# Tuning a nanobody against Immunity protein 10

The starting design is a nanobody whose three binding loops lie across the strands of Immunity protein 10, from Actinomycetes. Every structure and outcome described here is computed, and none has been measured.

The target sequence, possibly one domain of the protein: MVTLTIRDIEIDDDSPMLLVGMGEHLDEDGFNIIFTANLQHNEYQENSNWPEGESYCVTNTDGLTSFGGVTEVDLDGSSLRMTFSEKTALVMELPDRELMFQIAPGVTDLNALSRILKSIFTCGRPEYHPRLTGLPLG

The starting nanobody: EVQLVESGGGVVQPGRSLRLSCAASGFDIGLYWMHWVRQAPGKGLEWIGNIFPLGFTRYNPSLKSLVTISRDDSTNTLYLQMNSLRAEDTAIYYCARQEGWGRRFKYWGKGTLVTVSS

Predicted structure:
């Protein structure tokens, strides 16, 4: 398990598009990761939900995107733990399959973060959904 | 290696429409955040918009009614549709691949010139 201190979070809830970006320093070099989802079901946009039509996305520090690949998400206070499939961790060049995001004080509204992460990770097909613990908070 | 080649520019009359292409090689365009930017003569760079891997687009608010960004994953090509062209749309148009978070662009094309003239 690798622990990363998260000092900047962007939440963009422009439904049907959801985005959460997290990083050690979003304006500088360092680890960052983006989660996105498209909540719209539209027969014209079959190709817009790669690869089987509906999945959330993970975008790594270099800008490469993977569809699905998160297997567990656990939010406990300001500690956000995520586990990725071995394939996704390798392809995305993650520092480990299991990442602990320690969210620095005052970076974000943790209740808002927990709600949007739940919406992202439960979109699309069930086979892409991680096990969720502590989402939403409360 | 990563390459981006814009095409489809040229001289066009005001009020007409034009579609620009950006052919990508060395990477899968559907897996990256892709952007269009332009530079009018003697001006700085102006962001036009982007497209996400999930197919969502975002636009510069001043241009959103005039432009459409799309992508064809099977040909690895990004498109910019521009409508109701005006002389102020005269510029070199570039496509760019986003590196990480933010609009930091490591890979750019050489651009394609659009001239809107009577």

Numbering is sequential along each chain and follows no antibody scheme. In CDR1, the binder's Leu31 hydrogen-bonds backbone to backbone with target Thr65, while Trp33 rests on target Leu19 and Ile34. CDR2 sets Phe52 and Phe56 against target Met17 and pairs Arg58 with target Asp12. In CDR3, Trp101 spreads over a patch around target Gly21 and Met22, and Glu99 sits near target Asp62.

## Round 1: W33F

W33F, in CDR1, is predicted to strengthen binding greatly. The smaller ring keeps target Ile34 and trades Leu19 for Thr59, while binder Arg58 gains a salt bridge to target Asp14. Phenylalanine may let the loops settle more comfortably onto the strands. This becomes the running best.

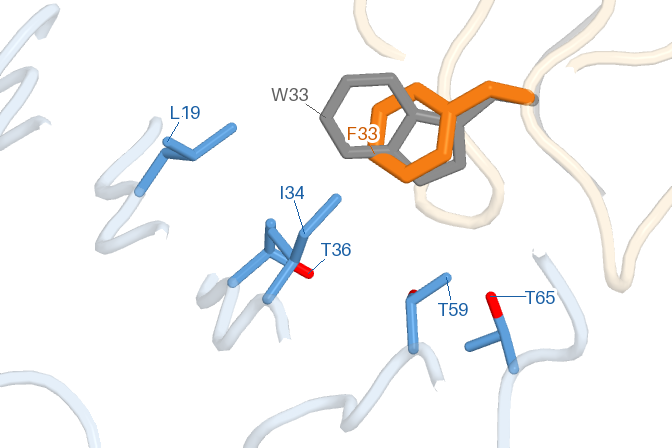
W33F, with the old side chain gray, the new one orange, and target Leu19, Ile34 and Thr59 among the blue residues. In every panel, a dashed line is a polar contact in that particular model; a bond that most other predictions lack is treated as absent in the text.

## Round 2: L31A, E99T and W101Y

Together, L31A, E99T and W101Y come out behind in the prediction and are dropped. Ala31 keeps its backbone bonds but loses leucine's contact with target Leu64 and Phe67. Thr99 and Tyr101 gain hydrogen bonds to target Thr61 and Asp8 respectively, though the smaller ring lets go of Ile9 and Leu26. Lost nonpolar contact may outweigh the new bonds.

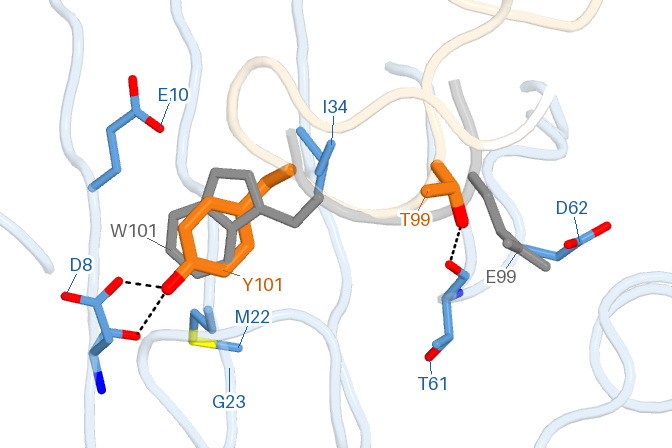
W101Y and E99T beside target Asp8, Glu10, Thr61 and Asp62.

## Round 3: G30D

G30D, in CDR1, is predicted to be harmful and is set aside. Glycine only brushes target Phe67, and aspartate finds no lasting partner. Farther away, binder Arg104 loses its salt bridge to target Asp29. An extra negative charge may suit this acidic target poorly, or the loop may need a smaller residue.

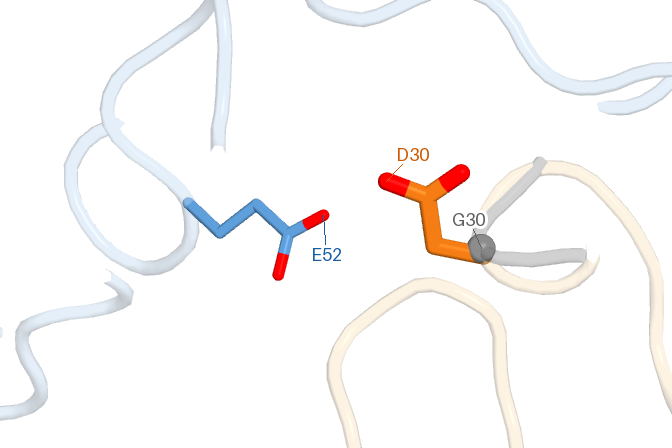
G30D shown with target Glu52.

## Round 4: F56Y, W101I and G102R

With F56Y, W101I and G102R, the design is predicted to bind more tightly and becomes the running best. Tyr56 loses target Asn38, and Ile101 covers less ground than tryptophan did. Where glycine had no steady partner, however, Arg102 forms a salt bridge with target Asp8 and hydrogen-bonds to Ile9 and Glu10. That charge pairing is a plausible benefit, but the changes cannot be credited separately.

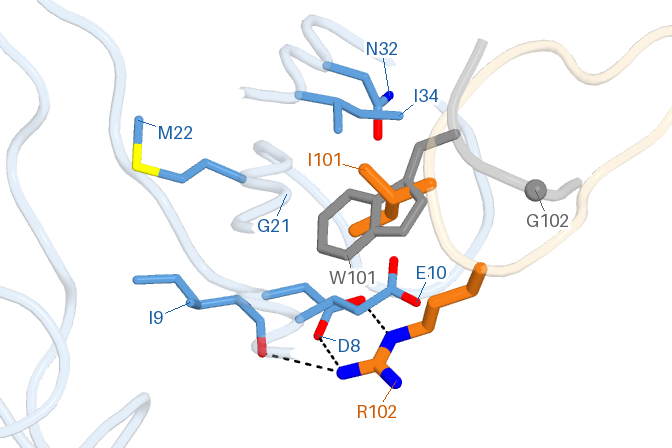
W101I and G102R with target Asp8, Ile9, Glu10 and Met22.

## Round 5: E99S

E99S is predicted to stabilize the complex and is carried forward. Glutamate held a negative charge close to target Asp62. Serine removes that likely repulsion and hydrogen-bonds to the backbone of target Thr61. Binder Arg97 now forms a salt bridge with Asp62, suggesting that removing one charge can help a neighbor find its partner.

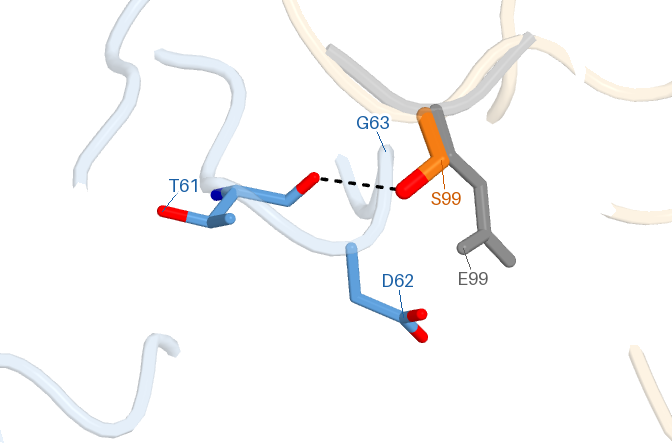
E99S next to target Thr61, Asp62 and Gly63.

## Round 6: L31Y, Y32F and R104Q

The combination of L31Y, Y32F and R104Q is predicted to weaken binding, so the running best stands. Tyr31 touches target Phe67 in place of Leu64, while Phe32 keeps tyrosine's contacts. In CDR3, Gln104 gives up arginine's salt bridge to target Asp8 and hydrogen bond to Glu28. Either the shifted packing or the lost charge could be responsible.

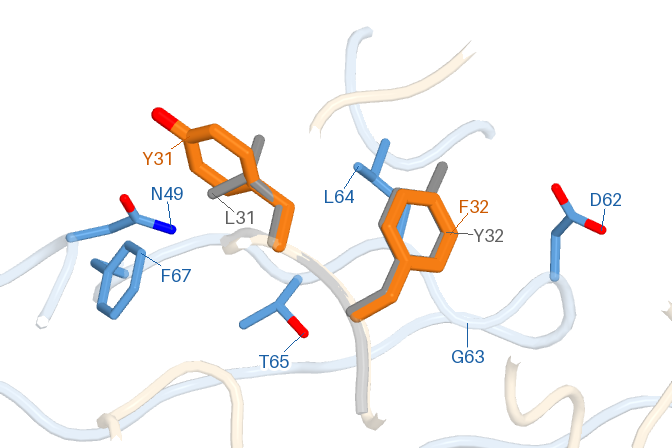
L31Y and Y32F near target Gly63, Leu64, Thr65 and Phe67.

## Round 7: Y56F, R58K and F105L

Y56F, R58K and F105L come out ahead in the prediction, and all three are kept. Phe56 stays on target Met17 but leaves Pro16, and Lys58 preserves the salt bridges to target Asp12 and Asp14. Position 105, in CDR3, has no steady target contact before or after. The contacts do not explain this gain.

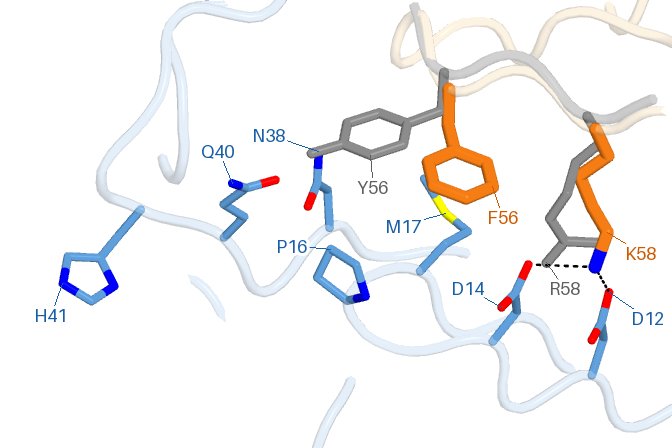
Y56F and R58K with target Asp12, Asp14, Pro16 and Met17.

## Round 8: Y32L, F33P and F52Y

Y32L, F33P and F52Y are predicted to destabilize the complex severely and are discarded. Pro33 loses the ring's contacts with target Leu19, Ile34 and Thr59, while Leu32 loses target Leu64 and Tyr52 loses target Thr36. The backbone pairing of binder Leu31 with target Thr65 also breaks, so proline may be distorting CDR1.

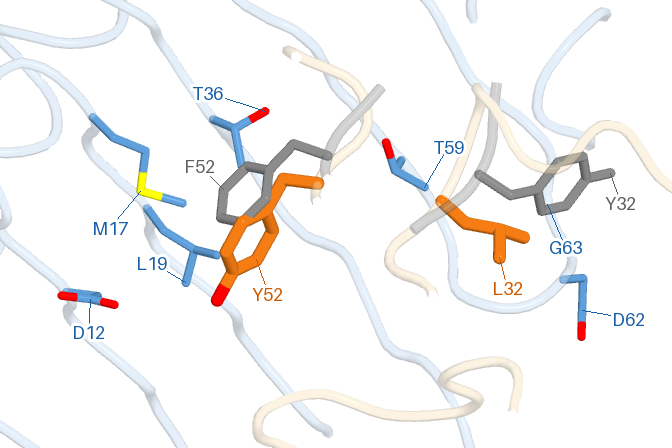
F52Y and Y32L with target Met17, Leu19, Thr36 and Gly63.

## Round 9: F56W

F56W is predicted to be harmless, with no clear gain, so phenylalanine stays. Tryptophan keeps target Met17 and also reaches Pro16. The smaller ring apparently supplies most of the useful contact already.

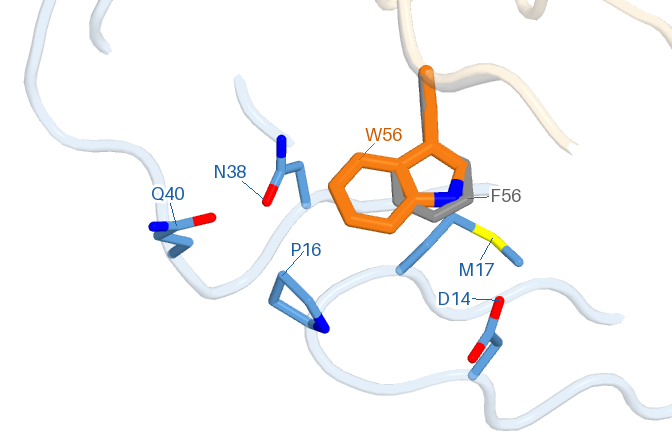
F56W beside target Pro16 and Met17.

## Round 10: I101S

The I101S variant is predicted to bind more weakly and is not kept. Isoleucine touches target Asp8, Gly21, Met22, Asn32 and Ile34, of which serine retains only Asn32. Binder Ser99 also loses its hold on target Thr61 and Asp62. New salt bridges from binder Arg102 do not make up the difference, which suggests that position 101 needs nonpolar bulk.

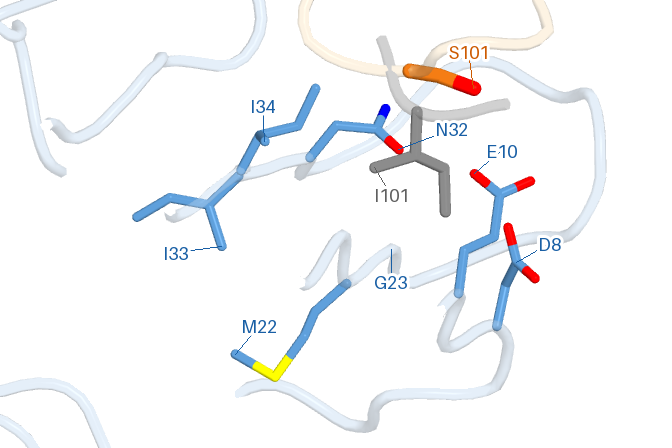
I101S among target Asp8, Met22, Asn32 and Ile34.

## Round 11: R102K

R102K comes out about level in the prediction, and arginine remains. Lysine keeps the salt bridge to target Asp8 and the contacts with Glu10, but loses the hydrogen bond to Ile9. The positive charge seems to matter more than which residue carries it.

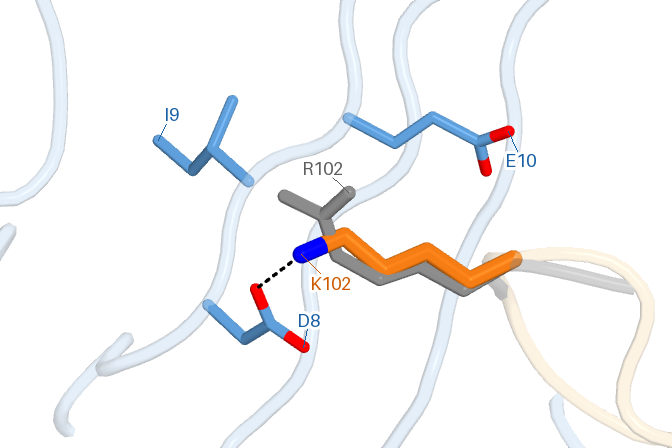
R102K with target Asp8, Ile9 and Glu10.

## Round 12: L31W, R102L and Y107K

L31W, R102L and Y107K fall far behind in the prediction and are dropped. Trp31 keeps leucine's contacts, and position 107, in CDR3, had little contact to lose. Leu102 leaves target Asp8, Ile9 and Glu10 for Leu26, and binder Arg97 loses its pairing with target Asp62. The missing salt bridges are a likely cause, though no change is tested alone.

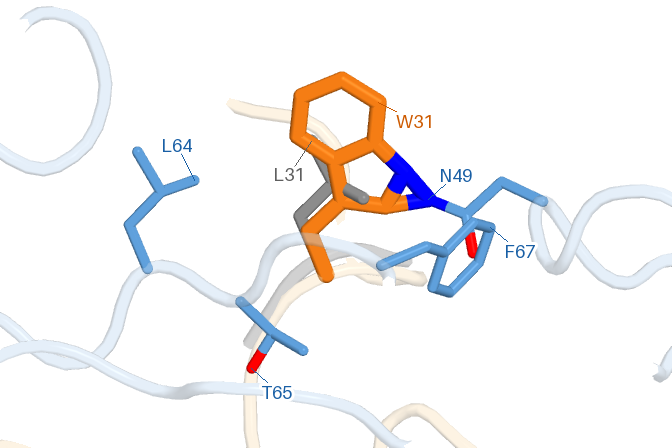
L31W near target Leu64, Thr65 and Phe67.

## Round 13: Y32S, F33L and F52D

Y32S, F33L and F52D are predicted to weaken binding sharply, leaving the running best unchanged. Ser32 loses tyrosine's packing against target Gly63 and Leu64, Leu33 holds only target Thr59, and Asp52 leaves target Met17 and Leu19. Removing these rings together probably uncovers much of the nonpolar surface at the heart of the interface.

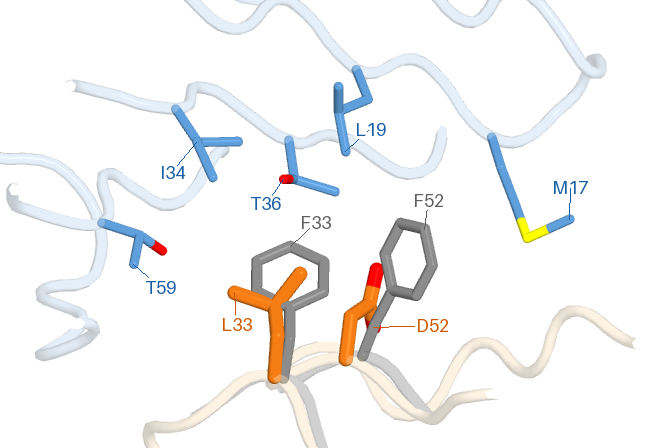
F33L and F52D over target Met17, Leu19, Ile34 and Thr59.

## Round 14: G100Q, R102T and R104G

In CDR3, G100Q, R102T and R104G are predicted to be very harmful and are rejected. The variant cannot be placed reliably on the target, so its contacts are unknown. It removes positive charges, including the partner of target Asp8, and replaces a glycine that may help the loop turn, but either explanation is tentative.

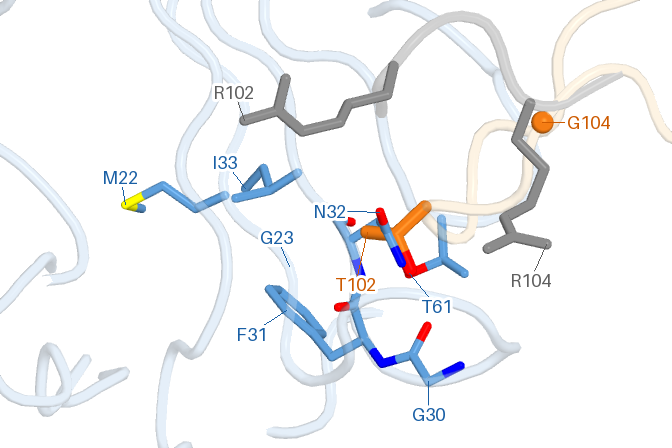
R102T and R104G, laid onto the running best's pose, near target Met22, Gly23 and Asn32.

## Round 15: G30S, F33W and F52N

G30S, F33W and F52N leave predicted binding about the same and are not adopted. Ser30 keeps glycine's backbone hydrogen bond to target Asn49. Trp33 holds target Leu19 and trades Ile34 and Thr59 for Thr36, while Asn52 merely grazes target Met17 and Thr36. Tryptophan fared much worse than phenylalanine in round 1, so a smaller neighbor at 52 may be making room for it.

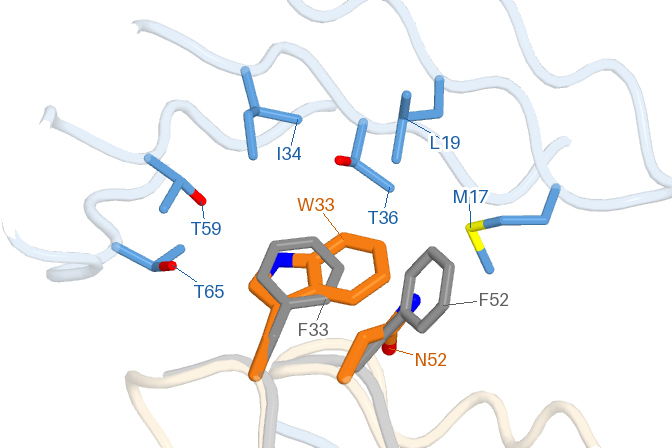
F33W and F52N with target Met17, Leu19 and Thr36.

## What this target wants

The best design overall comes from round 7 and is predicted to bind far more tightly than the start. It carries W33F, R58K, E99S, W101I, G102R and F105L.

Its sequence: EVQLVESGGGVVQPGRSLRLSCAASGFDIGLYFMHWVRQAPGKGLEWIGNIFPLGFTKYNPSLKSLVTISRDDSTNTLYLQMNSLRAEDTAIYYCARQSGIRRRLKYWGKGTLVTVSS

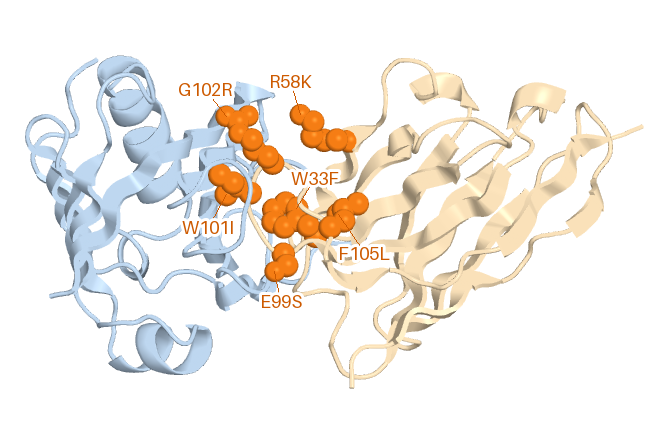
The final complex, with the target pale blue, the binder pale orange and side chains that differ from the start as orange spheres.

The predictions favor a nonpolar center, with binder Phe33 and Phe52 covering target Met17, Leu19 and Ile34, flanked by Leu54 and an aromatic ring at 56. Positions 33 and 52 are best considered together, since tryptophan and asparagine there also hold level alongside G30S. Binder Leu31 and Tyr32 hold the target stretch from Gly63 to Thr65, and position 101 favors a hydrophobic side chain such as isoleucine.

Around that center, the predictions favor matching the target's acids: lysine or arginine at binder 58 for Asp12 and Asp14, either at binder 102 for Asp8, and a small, neutral serine at binder 99 while Arg97 pairs with target Asp62. They disfavor acidic residues at binder 30 and 99, serine at 101, and combinations that strip the rings from 32 and 33 or the positive charge from 102.